A site made largely of loops, with aromatic and methionine side chains set among aspartates, asparagines and histidines, poses a double chemical problem: a partner must cover the greasy surfaces while satisfying the polar groups beside them. Such a site on a NodB homology domain-containing protein from Herpotrichiellaceae was the target of a 75-residue minibinder. All structures and changes in binding described here were computed, and none was confirmed by measurement.

Target: MSVDPRGEEGQIVYGQPIRNCYVPKTIALTYDDGPSQNTDELLDILDEAGAKATFFITGNSNGKGPIDTTRKWTDVIKRMVQEGHQIASHTWSHDNMDEVGSQARRLDMAQNERALANILGKYPAYMRPPYLQCSNHTGCLSDMRDLGYHVISYAFDSGDWMDPDNFTAMAERVDQALESGDEQGSRMLLIQHDTVRTSAIDLTKYILDVVSQRGWKGSYQVCSARRKDSLTCC

Starting binder: LDVLKEMKEELKKAKTKEEKKKVAKRYLHKLMDLVKQNINISKELHEIYKKQYLEAKEYWLEEFGNEDKEVLEAP

Predicted complex (target, then binder):
Amino acid sequence: MSVDPRGEEGQIVYGQPIRNCYVPKTIALTYDDGPSQNTDELLDILDEAGAKATFFITGNSNGKGPIDTTRKWTDVIKRMVQEGHQIASHTWSHDNMDEVGSQARRLDMAQNERALANILGKYPAYMRPPYLQCSNHTGCLSDMRDLGYHVISYAFDSGDWMDPDNFTAMAERVDQALESGDEQGSRMLLIQHDTVRTSAIDLTKYILDVVSQRGWKGSYQVCSARRKDSLTCC
Amino acid sequence: LDVLKEMKEELKKAKTKEEKKKVAKRYLHKLMDLVKQNINISKELHEIYKKQYLEAKEYWLEEFGNEDKEVLEAP
Repeated sequence: MSVDPRGEEGQIVYGQPIRNCYVPKTIALTYDDGPSQNTDELLDILDEAGAKATFFITGNSNGKGPIDTTRKWTDVIKRMVQEGHQIASHTWSHDNMDEVGSQARRLDMAQNERALANILGKYPAYMRPPYLQCSNHTGCLSDMRDLGYHVISYAFDSGDWMDPDNFTAMAERVDQALESGDEQGSRMLLIQHDTVRTSAIDLTKYILDVVSQRGWKGSYQVCSARRKDSLTCC
Repeated sequence: LDVLKEMKEELKKAKTKEEKKKVAKRYLHKLMDLVKQNINISKELHEIYKKQYLEAKEYWLEEFGNEDKEVLEAP
């Protein structure tokens, strides 16, 4: 399958992981592994704040059930789009994309595409690889380019998966990230997991409050160069 | 069970730095999964695997330093 032409995307390239927002003093709120039992409440919080996020959706990981045949997941994913959030792929299985062959990798991505298309009538242009493992030497980056996916990494890890009840530690990481960097380093492409309640709910509320207090611009999404109608961009 | 013990046994079989790095990476990611999987299931198992993950991370830092530091980051 031929990749999307690069078109007018001089700002975003295929075949290289994106590790930062390109707009200074901008945070991208991103959530991996969802949807989960926390996702509806997270969406309530984002809506109340007028904020948008990016959700890296797995098709069927940790036994949650396929996203396109499990009604509660289908409904939450539709809600994400209806409320203006960005949907991105986190693979179907959550397997390490550098440890599978090219054909298996492509089939895994295609399965998630099909599921998201069944739900939404469209599929994403962005993916984040499980464990952040998608390298050039395995052919993973080339496969993602061929399939039309921008590969998203991160700038800062919330740490939510390690200490899921430790809000203070998570908040401290956010504070340190916001205080660090020069003029161009005040950018935050943050990883959270909506499967971790303290992160999805409490840390999100904290981040939204702190960003507002510090006068950061409200770019809470990872933008595609081809999505001119995005409300916010990282 | 004791995933760190399995890692140490596999490391004894590894003959080159690159083979040791492959073994360590595989077990770090296995431990990341187990830590994450047990967040909502068992606090005891989460803490057991977290301790093993931190020991595996210490091994990585001692043996490989900042090489491929993304290996140590979010699952």

The starting design, which served as the first lead, approached the target with its second and third helices, the loop between them and its C-terminal tail.

The first mutant, M32L, altered a second-helix methionine that lay against target Y131 and W161. In summary, the predicted change was neutral, and the lead was kept. Leucine touched both rings, suggesting that either hydrophobic side chain could fill this space.

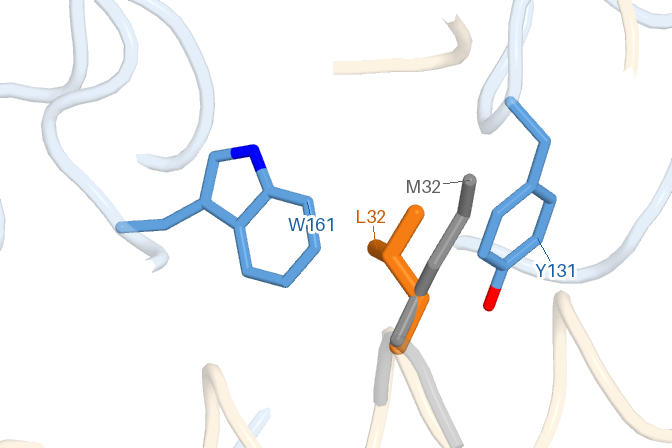
M32L beside target Y131 and W161, with the old side chain gray, the new one orange and target residues blue. The close-ups each come from a single predicted structure, whose polar contacts are dashed; some don't hold up in repeat predictions, and the text doesn't count them.

P75M replaced the terminal proline, which rested on target Y131 and W161 and made a backbone-to-backbone hydrogen bond with Y131. This variant's predicted engagement with the target faded. Methionine touched W161 and hydrogen-bonded to it through its backbone, but lost Y131, perhaps because the longer chain could not fit the proline's place.

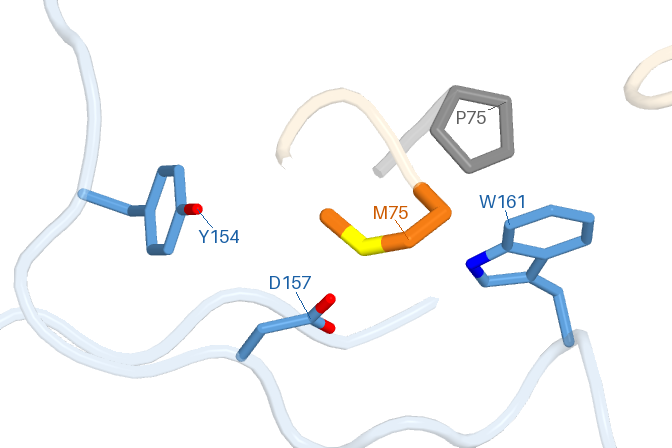
P75M with target Y154, D157 and W161, the old binder laid onto the new pose.

H46F/P75H changed the same proline along with a third-helix histidine that touched target P164 and hydrogen-bonded to the backbone of W161 and M162. This binder was predicted to be weaker than the current lead. F46 kept P164 but could form no side-chain hydrogen bonds, while H75 traded Y131 and W161 for target D157, I191 and H193. Either loss could have been responsible.

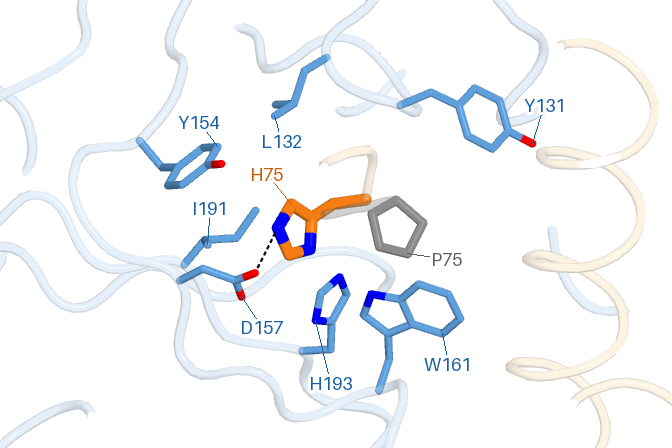
P75H with target Y131, Y154, D157, W161, I191 and H193.

Y53K/A74F altered a third-helix tyrosine lying on target W161 and M162 and a tail alanine touching target I191. Per the model, the pair probably lowered affinity greatly. No reliable pose emerged, so a charge on the hydrophobic patch and crowding at the tail remained only possible explanations.

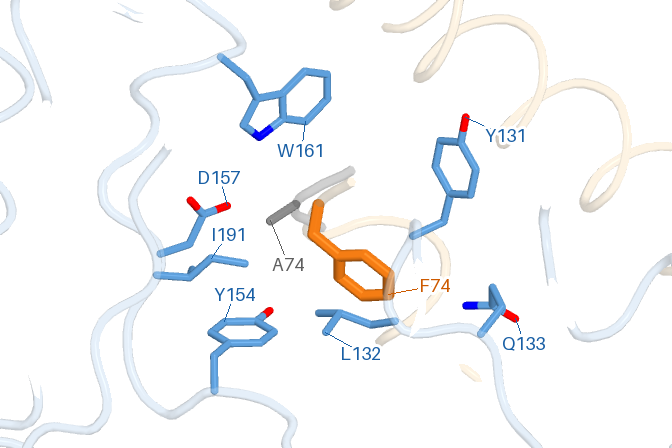
A74F with target Y131, L132, Y154, D157, W161 and I191.

N40D/E70D changed a loop asparagine hydrogen-bonded to the backbone of target T195 and a tail glutamate paired with target R19. On the computed evidence, this was a non-event for binding, and neither substitution was retained. D40 only grazed target Q37 and T195, whereas D70 preserved the salt bridge and touched target L132, so losses and gains may have balanced.

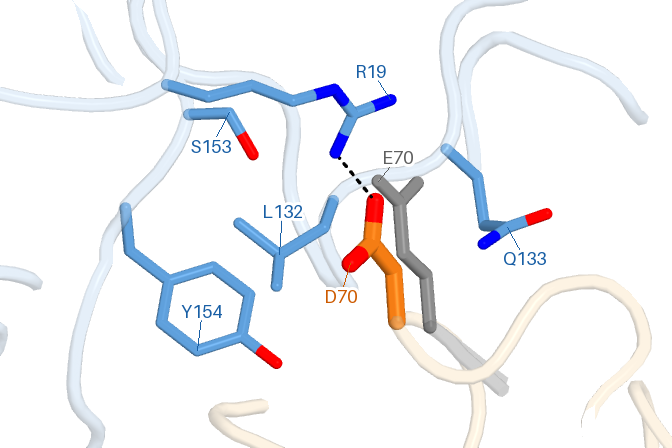
E70D with target R19, L132 and Y154.

K25A/P75A removed a second-helix lysine that brushed target Q133, together with the proline on target Y131 and W161. In short, the prediction was no change, and the lead stood. A25 made no lasting contact, while A75 stayed against Y131 and hydrogen-bonded through its backbone to target H94. Unlike methionine and histidine, the small residue kept the tail on Y131, which may explain its tolerance.

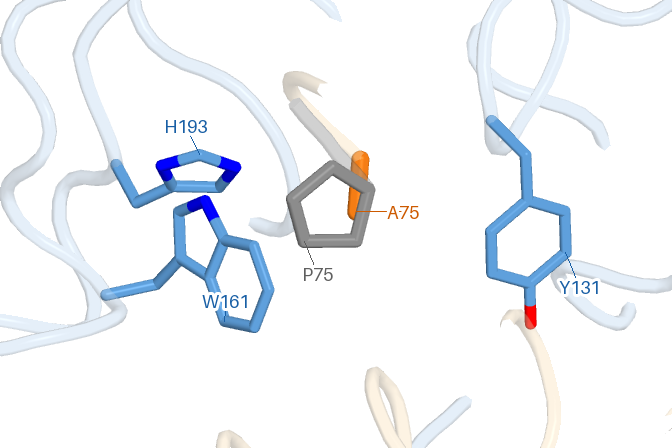
P75A with target Y131, W161 and H193.

I39V/K50N shortened a second-helix isoleucine touching target W161 and P164, and replaced a third-helix lysine that touched target M162 and paired with D163. The predicted result was a setback. The complex could not be placed reliably; poorer coverage of the hydrophobic patch was plausible, but could not be assigned to either substitution.

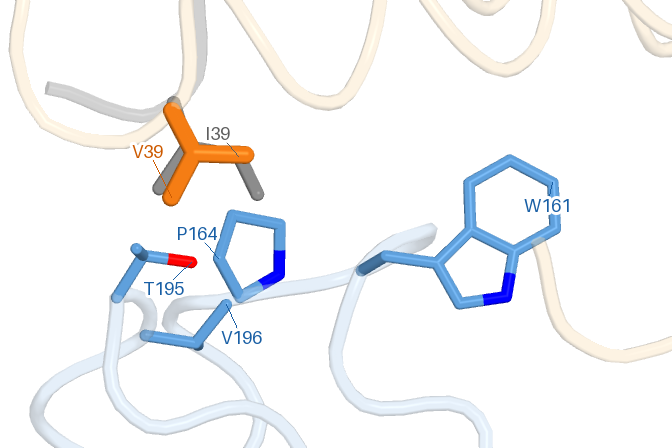
I39V with target W161, P164, T195 and V196.

D33S/K36R changed two second-helix residues. Binder D33 touched and hydrogen-bonded to target Y131, while binder K36 formed a salt bridge with the target's own D33 and a hydrogen bond with its H94. Predicted engagement intensified, and this mutant became the current lead. Serine and arginine preserved those interactions, and R36 also lay against H94. The broad guanidinium group may have suited this polar pocket, or removing a carboxylate near an acidic site may have helped; the effects were not separated.

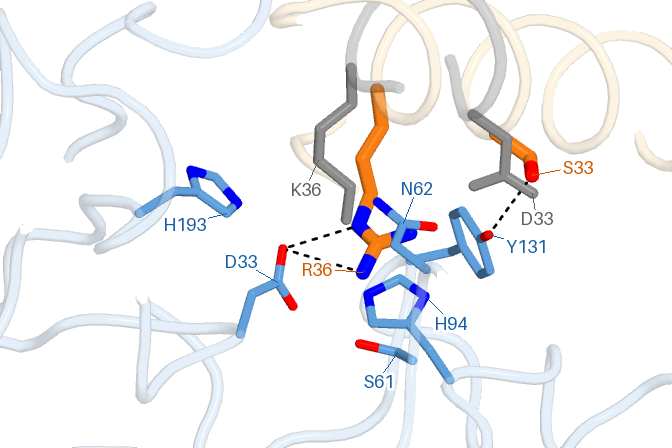
D33S/K36R with target D33, S61, N62, H94, Y131 and H193.

K50A/Y53F returned to the third helix, where the lysine touched target M162 and D163 and the tyrosine covered W161 and M162. This binder was modelled as stronger than the current lead and replaced it. A50 kept M162 while giving up the salt bridge, F53 kept both partners, and binder E70 picked up contacts with target R19, L132 and Y154. A less polar face probably suited the tryptophan and methionine, a reading consistent with the earlier mutants carrying N50 or K53.

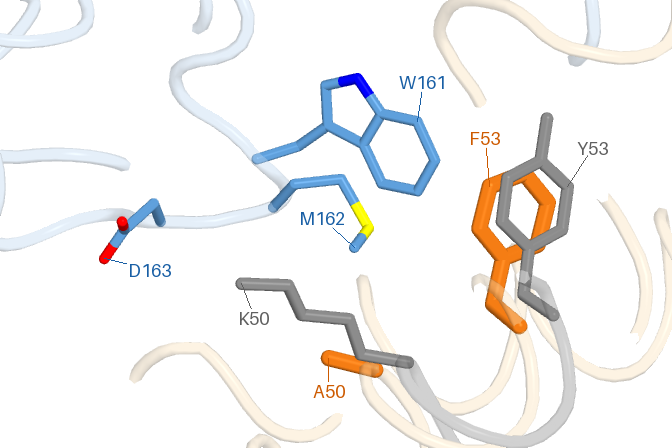
K50A/Y53F with target W161, M162 and D163.

H46K/E70V replaced the histidine, then touching target P164 and bonded to the W161 backbone, and the glutamate contacting target R19, L132 and Y154. According to the model, affinity probably fell sharply. There was no dependable pose to interpret, although valine could not have formed the salt bridge and lysine may have been a poor substitute for the imidazole ring.

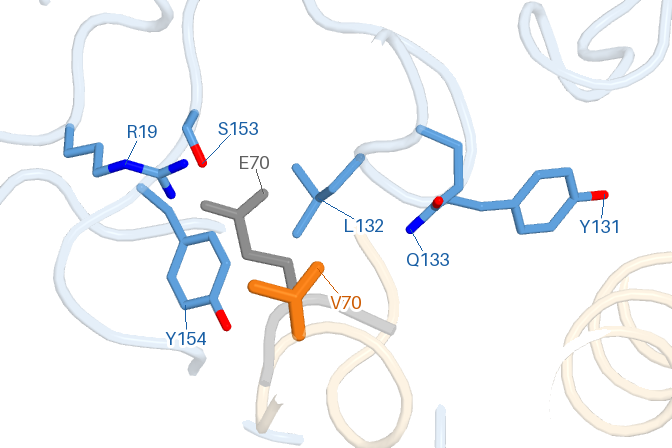
E70V with target R19, L132 and Y154.

K25A, now made alone, removed the lysine that skimmed target Q133. The calculation read this as a loss for binding. Alanine again had no steady partner, and binder Q37 and E70 lost contact with target N62 and L132, respectively. The contacts did not clearly explain why this differed from the neutral K25A/P75A, which was built on an earlier lead.

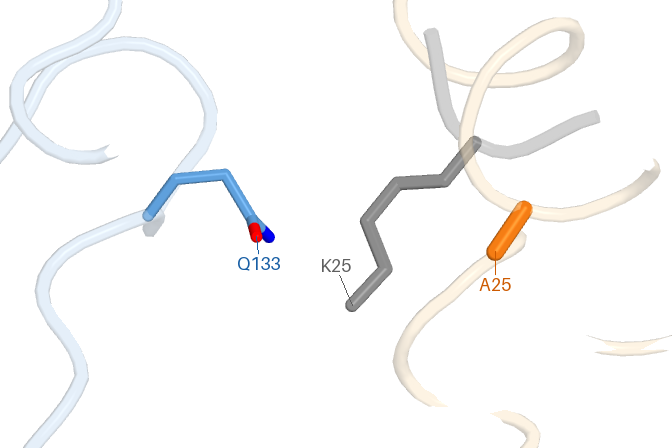
K25A with target Q133.

V35I enlarged a second-helix valine resting on target W161. Put briefly, better binding was predicted, and the substitution joined the current lead. Isoleucine gained no new partner, so its extra carbon presumably covered the same indole ring more closely.

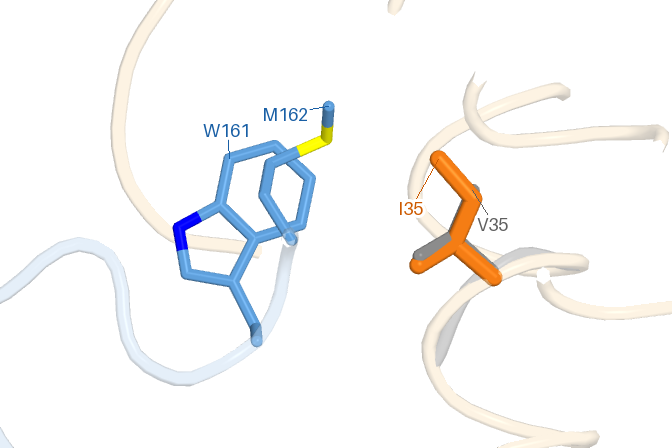
V35I with target W161 and M162.

H46M replaced the histidine, which in this lead touched target M162 and P164 and hydrogen-bonded to the W161 backbone. The computed outcome was a setback. Methionine retained only P164, as phenylalanine had, suggesting that a nonpolar side chain could not reproduce the histidine's combination of packing and hydrogen bonding.

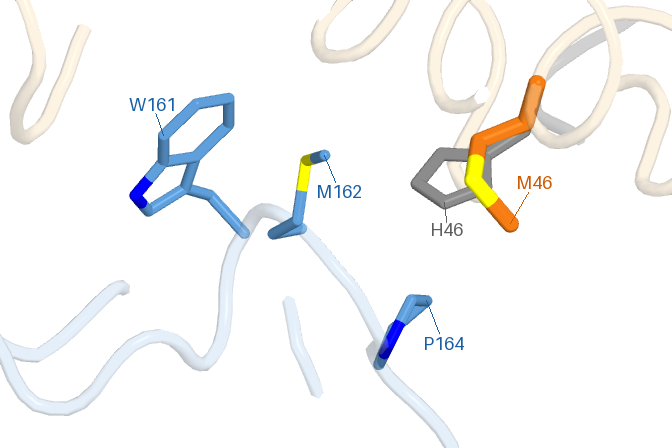
H46M with target W161, M162 and P164.

R36Q/L72F altered the arginine, by now paired with target D33 and hydrogen-bonded to S61, N62 and H94, and a tail leucine that grazed target W161. The variant's predicted engagement faded markedly. Q36 kept only a hydrogen bond to target D33, F72 remained peripheral, and the tail lost some contact with target Y154 and D157. Loss of the charged network was the likelier cause, although the phenylalanine could not be excluded.

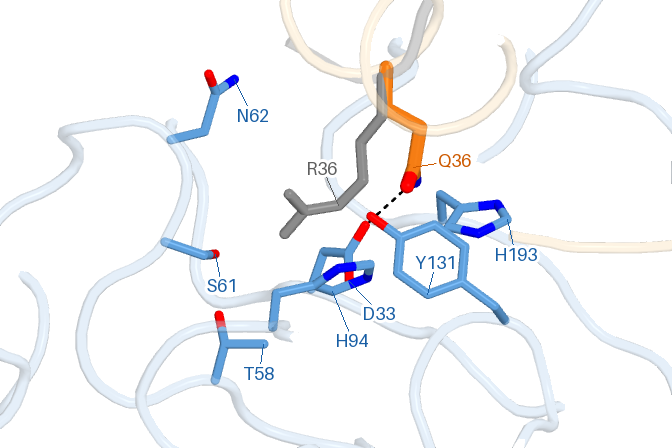
R36Q with target D33, S61, N62 and H94.

I41R/H46M combined a change at a loop isoleucine that had no stable target contact with replacement of the histidine on target W161, M162 and P164. This binder was predicted to be comparable to the current lead, which stayed. M46 again touched only P164, while R41 lay against target N62 and hydrogen-bonded to its side chain and backbone. Since H46M alone had scored worse, the arginine apparently compensated.

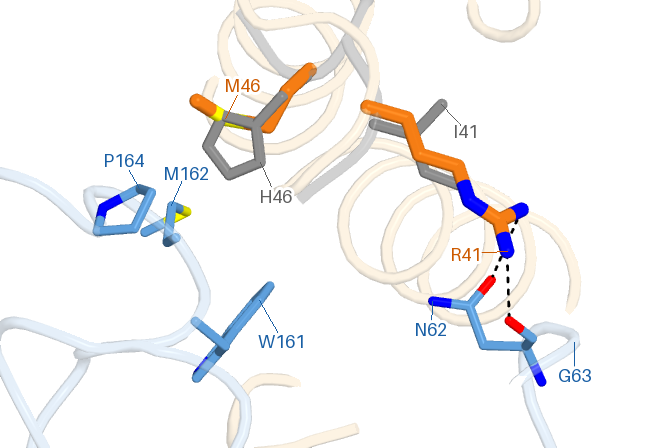
I41R/H46M with target N62, W161, M162 and P164.

Q37E/I41R changed the same unengaged isoleucine and a second-helix glutamine that brushed target N62. Per the model, the pair probably left affinity unaltered, and it was not adopted. E37 rested against N62 and R41 hydrogen-bonded to it, but, as in the previous mutant, binder R36 lost a hydrogen bond to that residue. The arginines may have competed for one partner, limiting any gain.

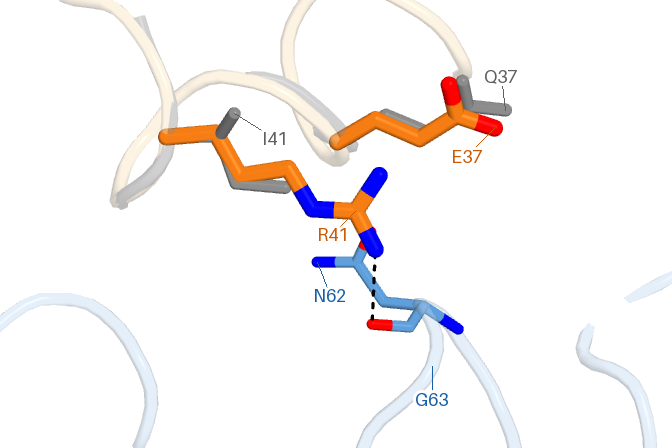
Q37E/I41R with target N62 and G63.

The best design overall carried D33S/V35I/K36R/K50A/Y53F. It had a confidently modelled interface and was predicted to bind far better than the starting design.

Final binder: LDVLKEMKEELKKAKTKEEKKKVAKRYLHKLMSLIRQNINISKELHEIYAKQFLEAKEYWLEEFGNEDKEVLEAP

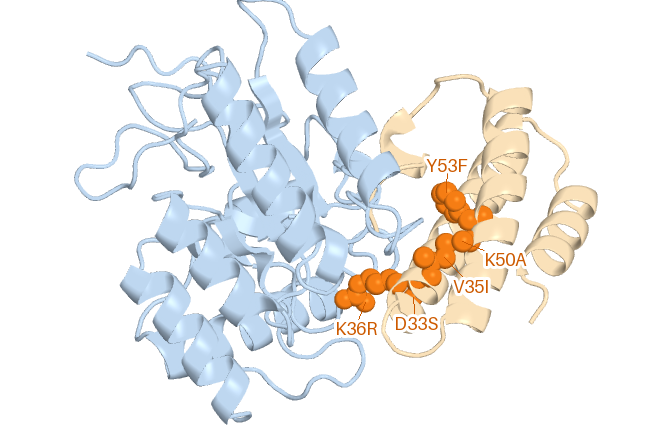
The final complex, with the target pale blue, the binder pale orange and side chains that differ from the start as orange spheres.

Taken together, the predictions favored a nonpolar face over target Y131, W161 and M162, with polar anchors around it. That face comprised methionine or leucine at binder position 32, isoleucine at 35 and 39, alanine at 50, phenylalanine at 53 and leucine at 54. The favored anchors were binder R36, introduced together with S33 and reaching target D33, S61, N62 and H94, and binder H46, lying on target M162 and P164 and bonded to the W161 backbone. In the tail, the models accepted either acidic residue at 70, near target R19 and Y154, and a compact proline or alanine at 75 against Y131.

The predictions argued against replacing H46 with a nonpolar residue, lengthening residue 75 and removing K25 on its own. They also disfavored mutants with a neutral residue at 36 or 70, a polar or charged one at 50 or 53 in place of those tolerated there, a shorter one at 39 or a bulky one at 74, although each of these was seen only alongside a second substitution.